# Nanobody substitutions against bacterial ribosome hibernation promoting factor

Target, ribosome hibernation promoting factor: MNLQIQSHDFALTEGLRQHVETRLACALNHGQEVVTRIVVRLADVNGPRGGEDKSCSIEVRIKGAPALVVEDTQSDLYVAVDRASGRIGRTLDRYLARRREAAMPAASQQPSPAEERP

Starting nanobody, numbered sequentially along the chain: QVQLQESGGGTVQPGGSLKLSCSAAPELYRSSHFMGWFRQAPGQEREFVAGILWYIGSTYYADSVKGRFTISRDNAMNAVYLQMNSVKAEDTAVYYCAAAREGVIVGGADPGLYWGQGTQVTVSS

Structure prediction before any mutation:
């Protein structure tokens, strides 16, 4: 699994790098066989909400598929990483669930009586 | 009650240009982490077109539109825009604005998004 961490206007300390690695390993555990690349971007931003915000964005590339993308902002960068990691994990779960549905054989998808169309 | 409202759709010649706009309700705009555009052609699933992260400003594009479409935002207007250049017949679709308070799946419909009503873009002579 290829993990790249980019920091903008922050020094990437060993503690922060390990935190990102640990959180992403946990969040993406069930998708390791399909995830090909992870890019984490850390920044100090001033968005529409104003104030000093620490941002974490996570892009996950999937084999043969488009990316999964999340962002979170907080006053504390470690918290931003935690919340963004939770988001990307849930997003991966939604992707994997939809992928399983798309792979279902057509015969097992026969219309149910509840799908009667007017 | 309108959360997202698209405008700017219409008919355009192949090779032409069109600019779509999406206005967001102030609270949705402020709470969103990602806004973007999806499209749906008849008989097909809704697919990702372009998106922008709110705070870092990174942009994402489907491969089919890279180099031709540009996403941008205007915080004063609570809006995002899709500049469509060099349009092709395959770009004909209903274009939906979307906002995410969670993550986004690039390349497929995502039931966790807030959606606009859609605006038709037709590429024809």
């Amino acid at each position: 699994m290829n993990l790249q961490i980019q920091s903008h206007d922050f020094a990437l300390t060993e503690g922060l790098r390990q935190h990102v690695e640990t959180r992403l390993a946990c969040a993406l555990n069930h998708g390791q066989e399909v995830v090909t690349r992870i890019v984490v971007r850390l920044a100090d931003v001033n968005g529409p909400r104003g104030g000093e915000d620490k941002s974490c964005s996570i892009e996950v590339r999937i084999k043969g598929a488009p990316a999964l993308v999340v962002e979170d902002t907080q006053s504390d960068l470690y918290v931003a990483v935690d919340r963004a990691s939770g988001r990307i994990g849930r997003t991966l779960d939604r992707y994997l669930a939809r992928r399983r549905e798309a792979a279902m054989p057509a015969a097992s998808q026969q219309p149910s009586p509840a799908e009667e169309r007017p | 009650q309108v959360q997202l409202q698209e405008s700017g759709g219409g008919t355009v010649q192949p090779g032409g240009s069109l600019k779509l706009s999406c206005s967001a309700a102030p609270e949705l705009y402020r709470s969103s982490h990602f806004m973007g555009w999806f499209r749906q052609a008849p008989g097909q699933e809704r697919e990702f077109v372009a998106g922008i992260l709110w705070y870092i400003g990174s942009t994402y594009y489907a491969d089919s539109v890279k180099g031709r479409f540009t996403i941008s935002r205007d915080n004063a207007m609570n809006a995002v825009y899709l500049q469509m250049n060099s349009v092709k017949a395959e770009d004909t679709a209903v274009y939906y604005c979307a906002a995410a308070r969670e993550g986004v799946i690039v390349g497929g419909a995502d039931p966790g998004l807030y959606w606009g009503q859609g605006t038709q873009v037709t590429v024809s002579s």

All structures and binding outcomes here are computed predictions, with no experimental affinity data behind them.

## R30Y

The R30Y mutant was predicted to bind about as well as the reference, the best design so far and initially the starting nanobody. In CDR1, Arg30 had only grazed the target's Arg49. Tyr30 packed against target Pro48 and made a backbone hydrogen bond to Arg49, but these loop contacts apparently added little, and Arg30 was kept.

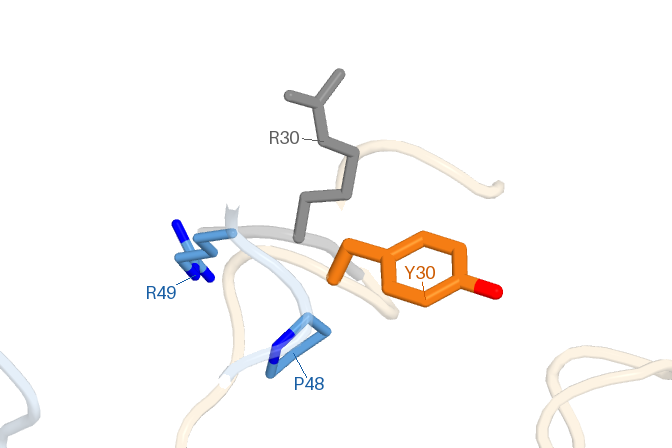
R30Y beside target Pro48 and Arg49, with the old side chain gray, the new one orange and target residues blue. In every panel, a dashed line is a polar contact in that particular model; the text counts only contacts that most of the models share.

## V104N

V104N weakened predicted binding. Val104 in CDR3 had packed against the target's strand residue Val69 and paired with it backbone to backbone. The mutant could not be placed with confidence, so its contacts were unknown, but a polar amide plausibly made a poor partner for the nonpolar valine.

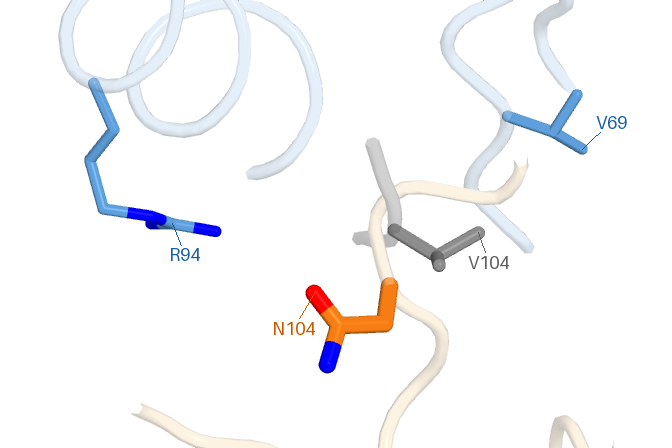
V104N with target Val69 and Arg94.

## L53G

Introduced into the reference, L53G produced essentially no change in predicted binding. Leu53 in CDR2 had rested on the target's Val69 and Glu71, whereas glycine only brushed Glu71. The leucine's packing therefore seemed dispensable, though with nothing gained it stayed.

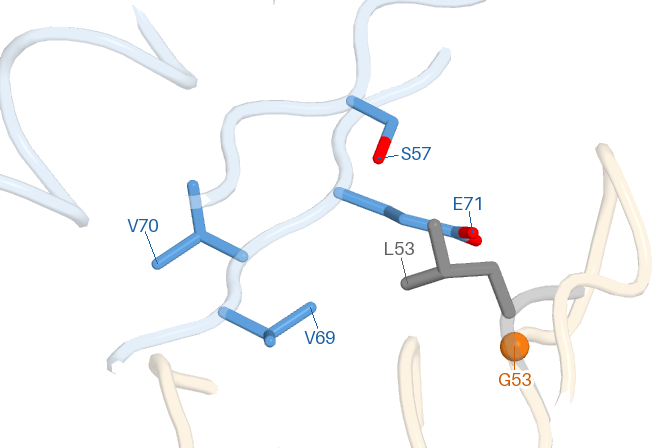
L53G with target Ser57, Val69, Val70 and Glu71.

## Y60S

With Y60S, computed affinity fell. Tyr60 in CDR2 had hydrogen-bonded to the target's Arg41 and lain against Glu59 and Val69. No reliable pose emerged for the mutant. Serine retains a hydroxyl but has neither the reach nor the ring of tyrosine, and probably could not span these strand residues.

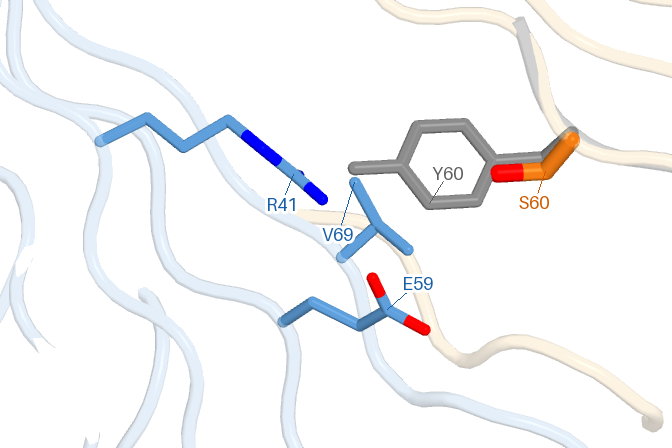
Y60S, laid onto the earlier design's pose, with target Arg41, Glu59 and Val69.

## G103I

The G103I mutant underperformed the reference in the predictions. Gly103 in CDR3 had used its backbone to hydrogen-bond to Arg94 on a target helix. The mutant's binding mode was uncertain, but a branched side chain may have crowded the helix or strained a loop shape that glycine adopts easily.

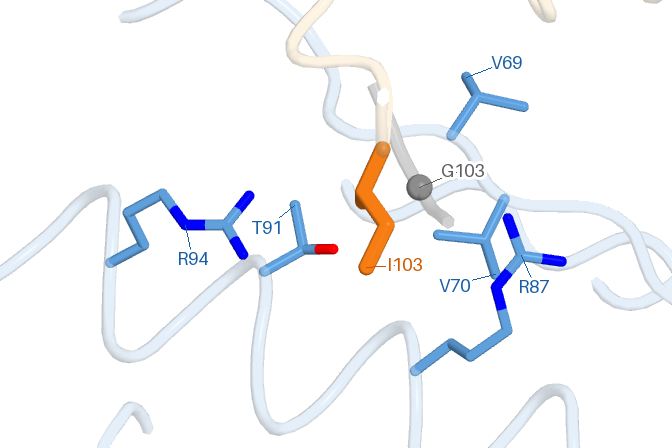
G103I with target Val69, Val70, Arg87, Thr91 and Arg94.

## H33F

The H33F mutant was predicted to be a far better binder and became the reference. His33 in CDR1 had packed on the target's Glu71 and hydrogen-bonded to Arg87. Phe33 gave up that bond but covered Val69, Val70 and Glu71. The binder's Ile56 also came against target Glu71, and its Glu102 gained a backbone hydrogen bond to target Arg87. A nonpolar ring evidently suited this valine-rich strand better than a polar one.

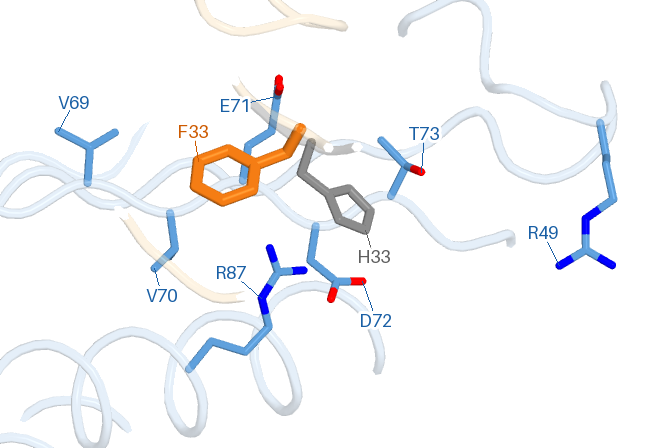
H33F with target Val69, Val70, Glu71 and Arg87 among the surrounding residues.

## I105E

I105E made predicted binding weaker. Ile105 in CDR3 had nestled against the target's Pro66, Leu68 and Tyr95. Glutamate kept only Leu68 of these and formed a salt bridge with Arg98. Among other shifts, the binder's Glu102 and Gly103 lost their backbone hydrogen bonds to target Arg87 and Arg94. The new charge pair apparently could not repay the lost hydrophobic packing.

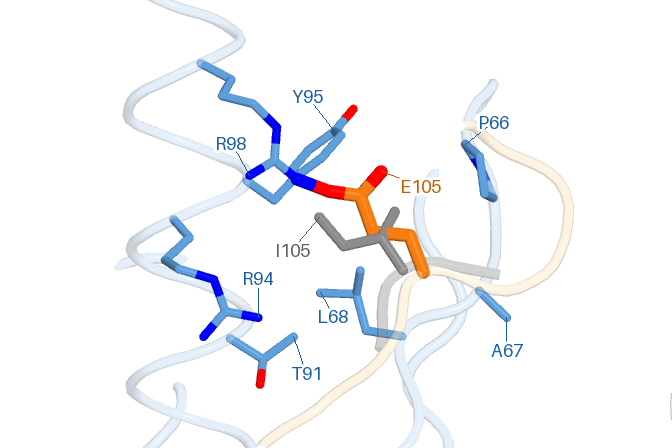
I105E with target Pro66, Leu68, Tyr95 and Arg98.

## V104P

Placed in the reference, V104P produced a large loss in predicted binding. The model offered no trustworthy pose to compare with Val104's packing and backbone pairing on target Val69. Proline has no amide hydrogen and restricts the backbone, so it may have disrupted that pairing. Together with V104N, this suggested a need for both a nonpolar side chain and a backbone able to pair.

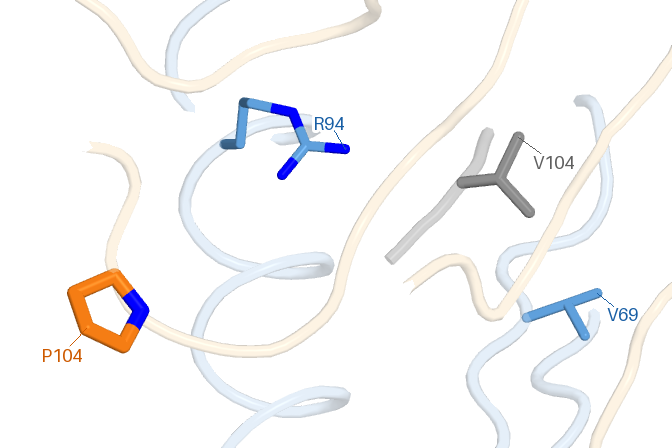
V104P, laid onto the earlier design's pose, with target Val69 and Arg94.

## L53F

With L53F, computed affinity dropped sharply. Phe53 packed on the target's Val69 just as leucine had, but the binder's Tyr60 lost its own contact with Val69. The binder's Tyr55 also left target Gly47 and Pro48 and touched target Ser55. Since glycine had been tolerated earlier, the likely problem was excess bulk displacing neighbors.

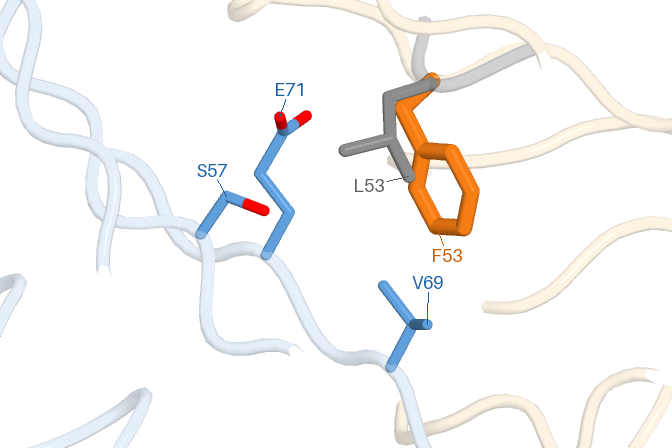
L53F with target Ser57, Val69 and Glu71.

## G103N

In the predictions, G103N fell far short of the reference. Where Gly103 had made only a backbone hydrogen bond to target Arg94, asparagine bonded to Arg94 and packed on Thr91. However, the binder's Arg101 lost its backbone hydrogen bond to target Arg87. The contacts hardly explained so large a loss, although the side chain may have distorted CDR3.

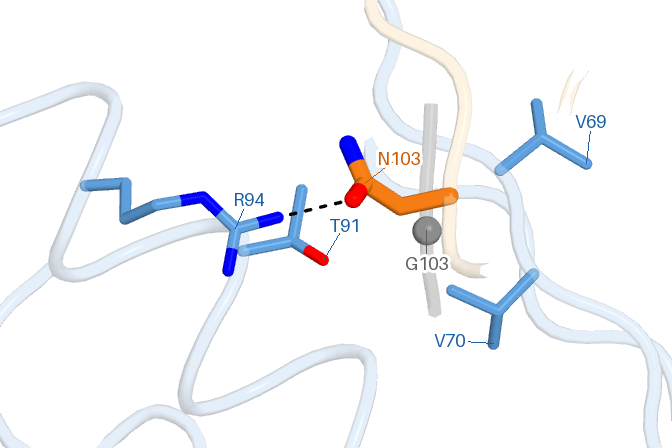
G103N with target Val69, Val70, Thr91 and Arg94.

## G103I alongside Phe33

Tried in the reference that now carried Phe33, G103I gave a far worse predicted binder. Again there was no dependable pose, leaving the fate of Gly103's bond to target Arg94 unknown. Polar and nonpolar replacements had both fared badly, which pointed to glycine's small size or flexibility as the requirement.

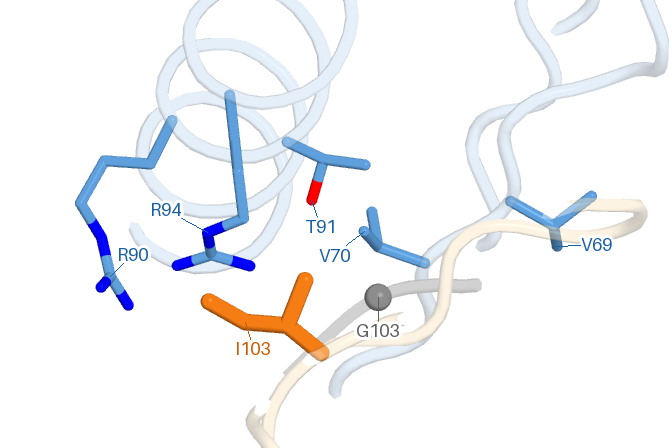
G103I with target Val69, Val70, Arg90, Thr91 and Arg94.

## I105P

I105P made predicted binding much weaker. Isoleucine's packing on the target's Pro66, Leu68 and Tyr95 shrank to glancing contacts with Ala67 and Leu68. Other changes included the binder's Leu53 leaving target Val69 and its Glu102 losing the backbone bond to target Arg87. Like glutamate, proline seemed unable to fill this hydrophobic patch between strand and helix.

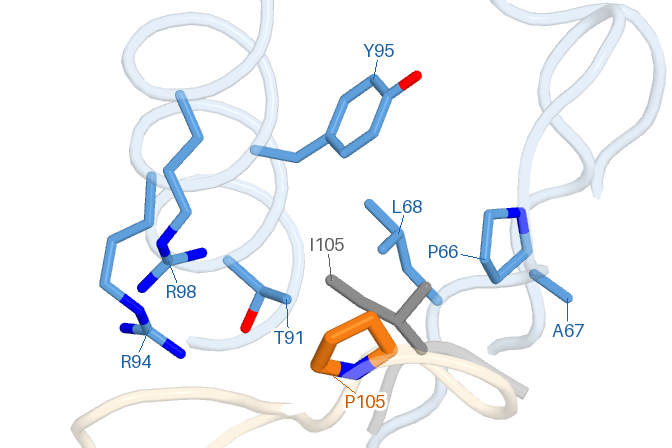
I105P with target Pro66, Ala67, Leu68 and Tyr95.

## A109P

A109P brought no net change in predicted binding. Both alanine and proline at this CDR3 position made a backbone hydrogen bond to the target's Arg98. Proline retains the carbonyl that can accept such a bond, which may be why it was tolerated. Ala109 remained in the reference.

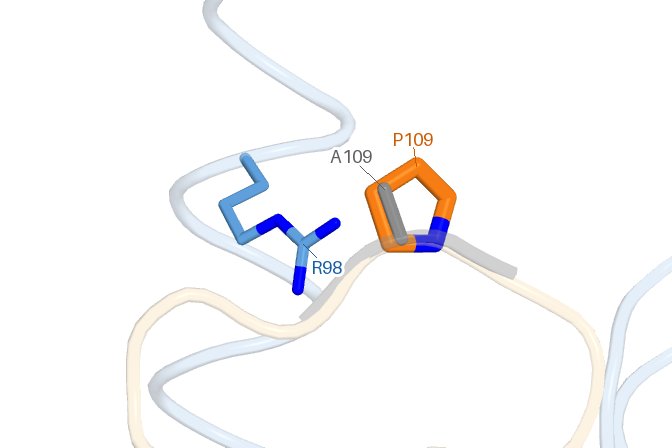
A109P with target Arg98.

## V106A

Under V106A, computed affinity held roughly steady. Val106 in CDR3 had paired its backbone with the target's Ala67 and packed on Val69. Alanine lost the packing but preserved the pairing, while several contacts elsewhere were exchanged. The backbone appeared to matter more than the side chain, and the substitution was not carried forward.

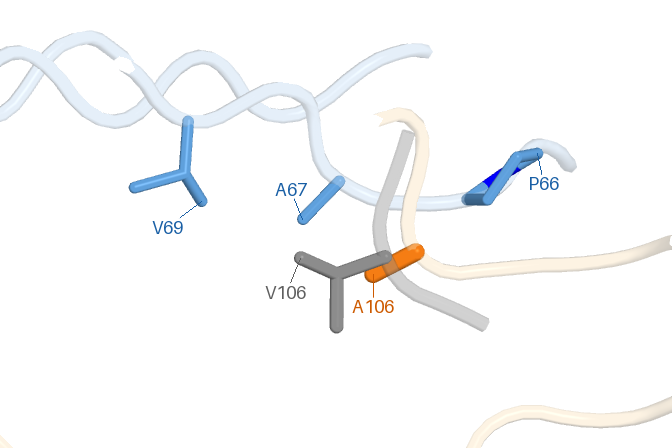
V106A with target Pro66, Ala67 and Val69.

## I56F

I56F outperformed the reference in the predictions and was carried forward. Ile56 in CDR2 had packed on the target's Arg41, Ala43 and Glu71, with a backbone hydrogen bond to Glu71. Phe56 kept these and also reached target His8, Leu42, Ser55 and Ser57. The binder's Tyr55 moved off the target's Val45, Gly47 and Pro48, toward its Ala43 and the backbone of its Asp53. The small residues on this sheet probably left room for a broad, flat ring.

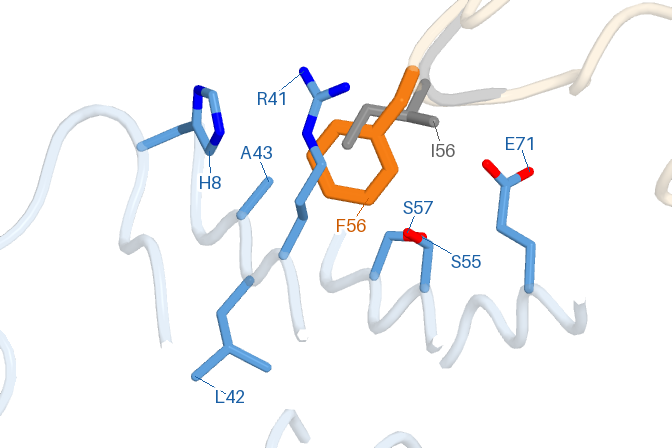
I56F with target His8, Arg41, Leu42, Ala43, Ser55, Ser57 and Glu71.

## Y55V

The Y55V mutant was predicted to bind about as well as the new reference. Tyr55 in CDR2 had packed on the target's Ala43, Ser55, Glu71 and Thr73 and hydrogen-bonded to the backbone of its Asp53. Valine touched only Ser55 and Glu71 but retained the binder's backbone bond to Glu71, and binder Ile105 gained contact with target Arg94. The ring seemed optional, although Tyr55 was kept.

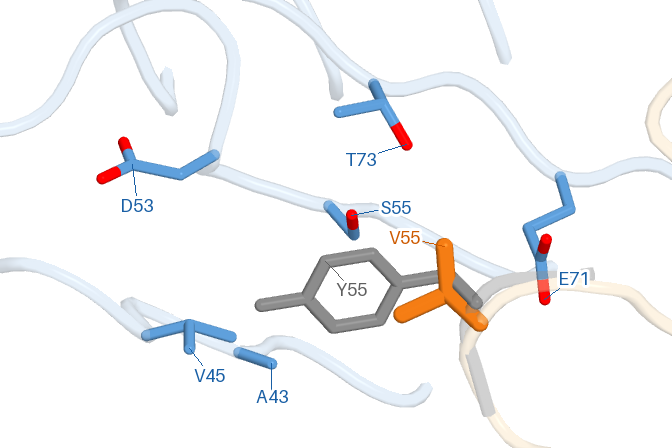
Y55V with target Ala43, Asp53, Ser55, Glu71 and Thr73.

## D110E

D110E weakened predicted binding. Aspartate and glutamate at this CDR3 position both formed a salt bridge with the target's Arg94, so the contacts did not account for the difference. The longer, more flexible side chain may have held the bridge less favorably.

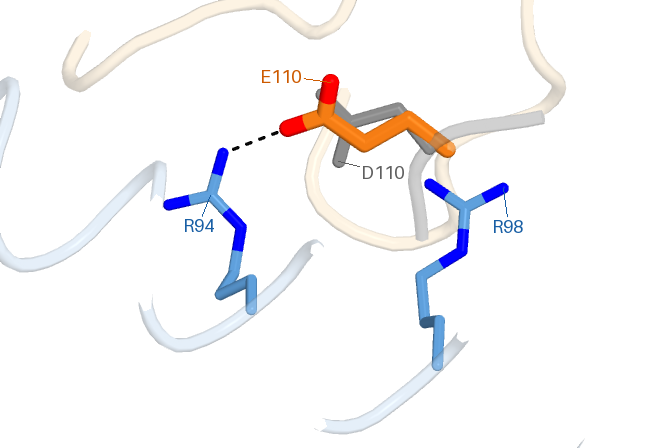
D110E with target Arg94 and Arg98.

## E102R

Introduced into the reference, E102R produced a large loss in predicted binding. Glu102 in CDR3 had formed a salt bridge with the target's Arg90, besides packing on Arg87 and bonding to it through the backbone. Arginine lost these interactions and put a positive charge near Arg87, while the binder's Leu53 and Tyr55 also shed contacts. Repulsion from the arginine-rich helix was the likely cause.

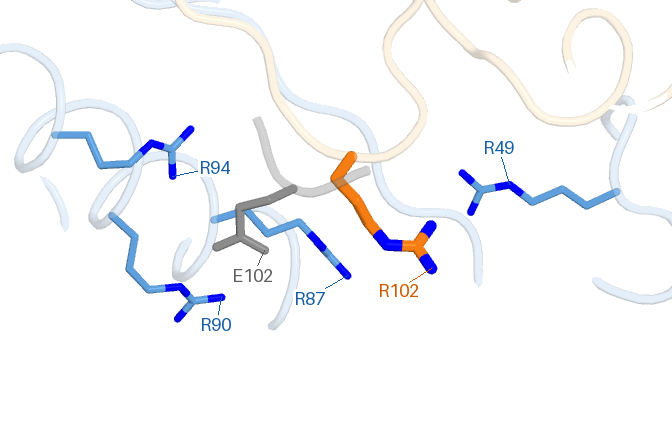
E102R with target Arg49, Arg87, Arg90 and Arg94.

## The resulting design

The best design carried H33F and I56F. It was predicted to bind far better than the starting nanobody, with a confidently modelled interface.

Final sequence: QVQLQESGGGTVQPGGSLKLSCSAAPELYRSSFFMGWFRQAPGQEREFVAGILWYFGSTYYADSVKGRFTISRDNAMNAVYLQMNSVKAEDTAVYYCAAAREGVIVGGADPGLYWGQGTQVTVSS

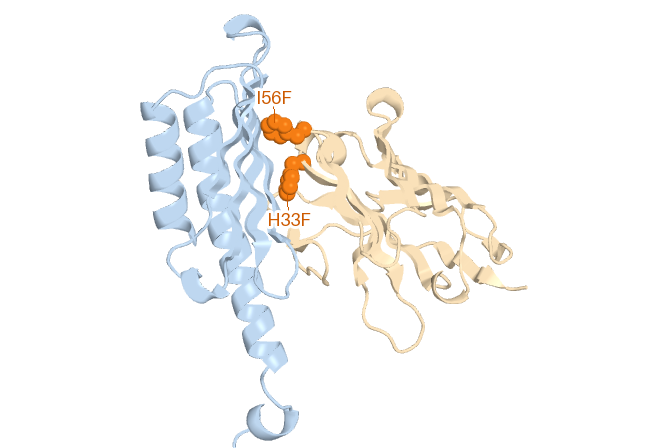
The final complex, with the target pale blue, the binder pale orange and the side chains that differ from the start as orange spheres.

## What the target wanted from a binder

On the target's sheet, the predictions favored aromatic side chains at three binder positions: Phe33 over target Val69 to Glu71, Phe56 over the surface around target Ala43, and Tyr60 against target Glu59 and Val69. In CDR3 they favored nonpolar Val104 paired with the target's strand, and Ile105 against target Pro66, Leu68 and Tyr95. Facing the arginine-rich helix, they favored acidic Glu102, glycine at 103, and aspartate over glutamate at 110.

Binder positions 30, 53, 55, 106 and 109 each accepted a substitution with little predicted effect, and the last three kept their backbone hydrogen bonds in doing so. The changes to avoid, according to the predictions, were a bulky ring at 53, a short side chain at 60, positive charge at 102, added bulk at 103, and polar residues or proline at 104 and 105.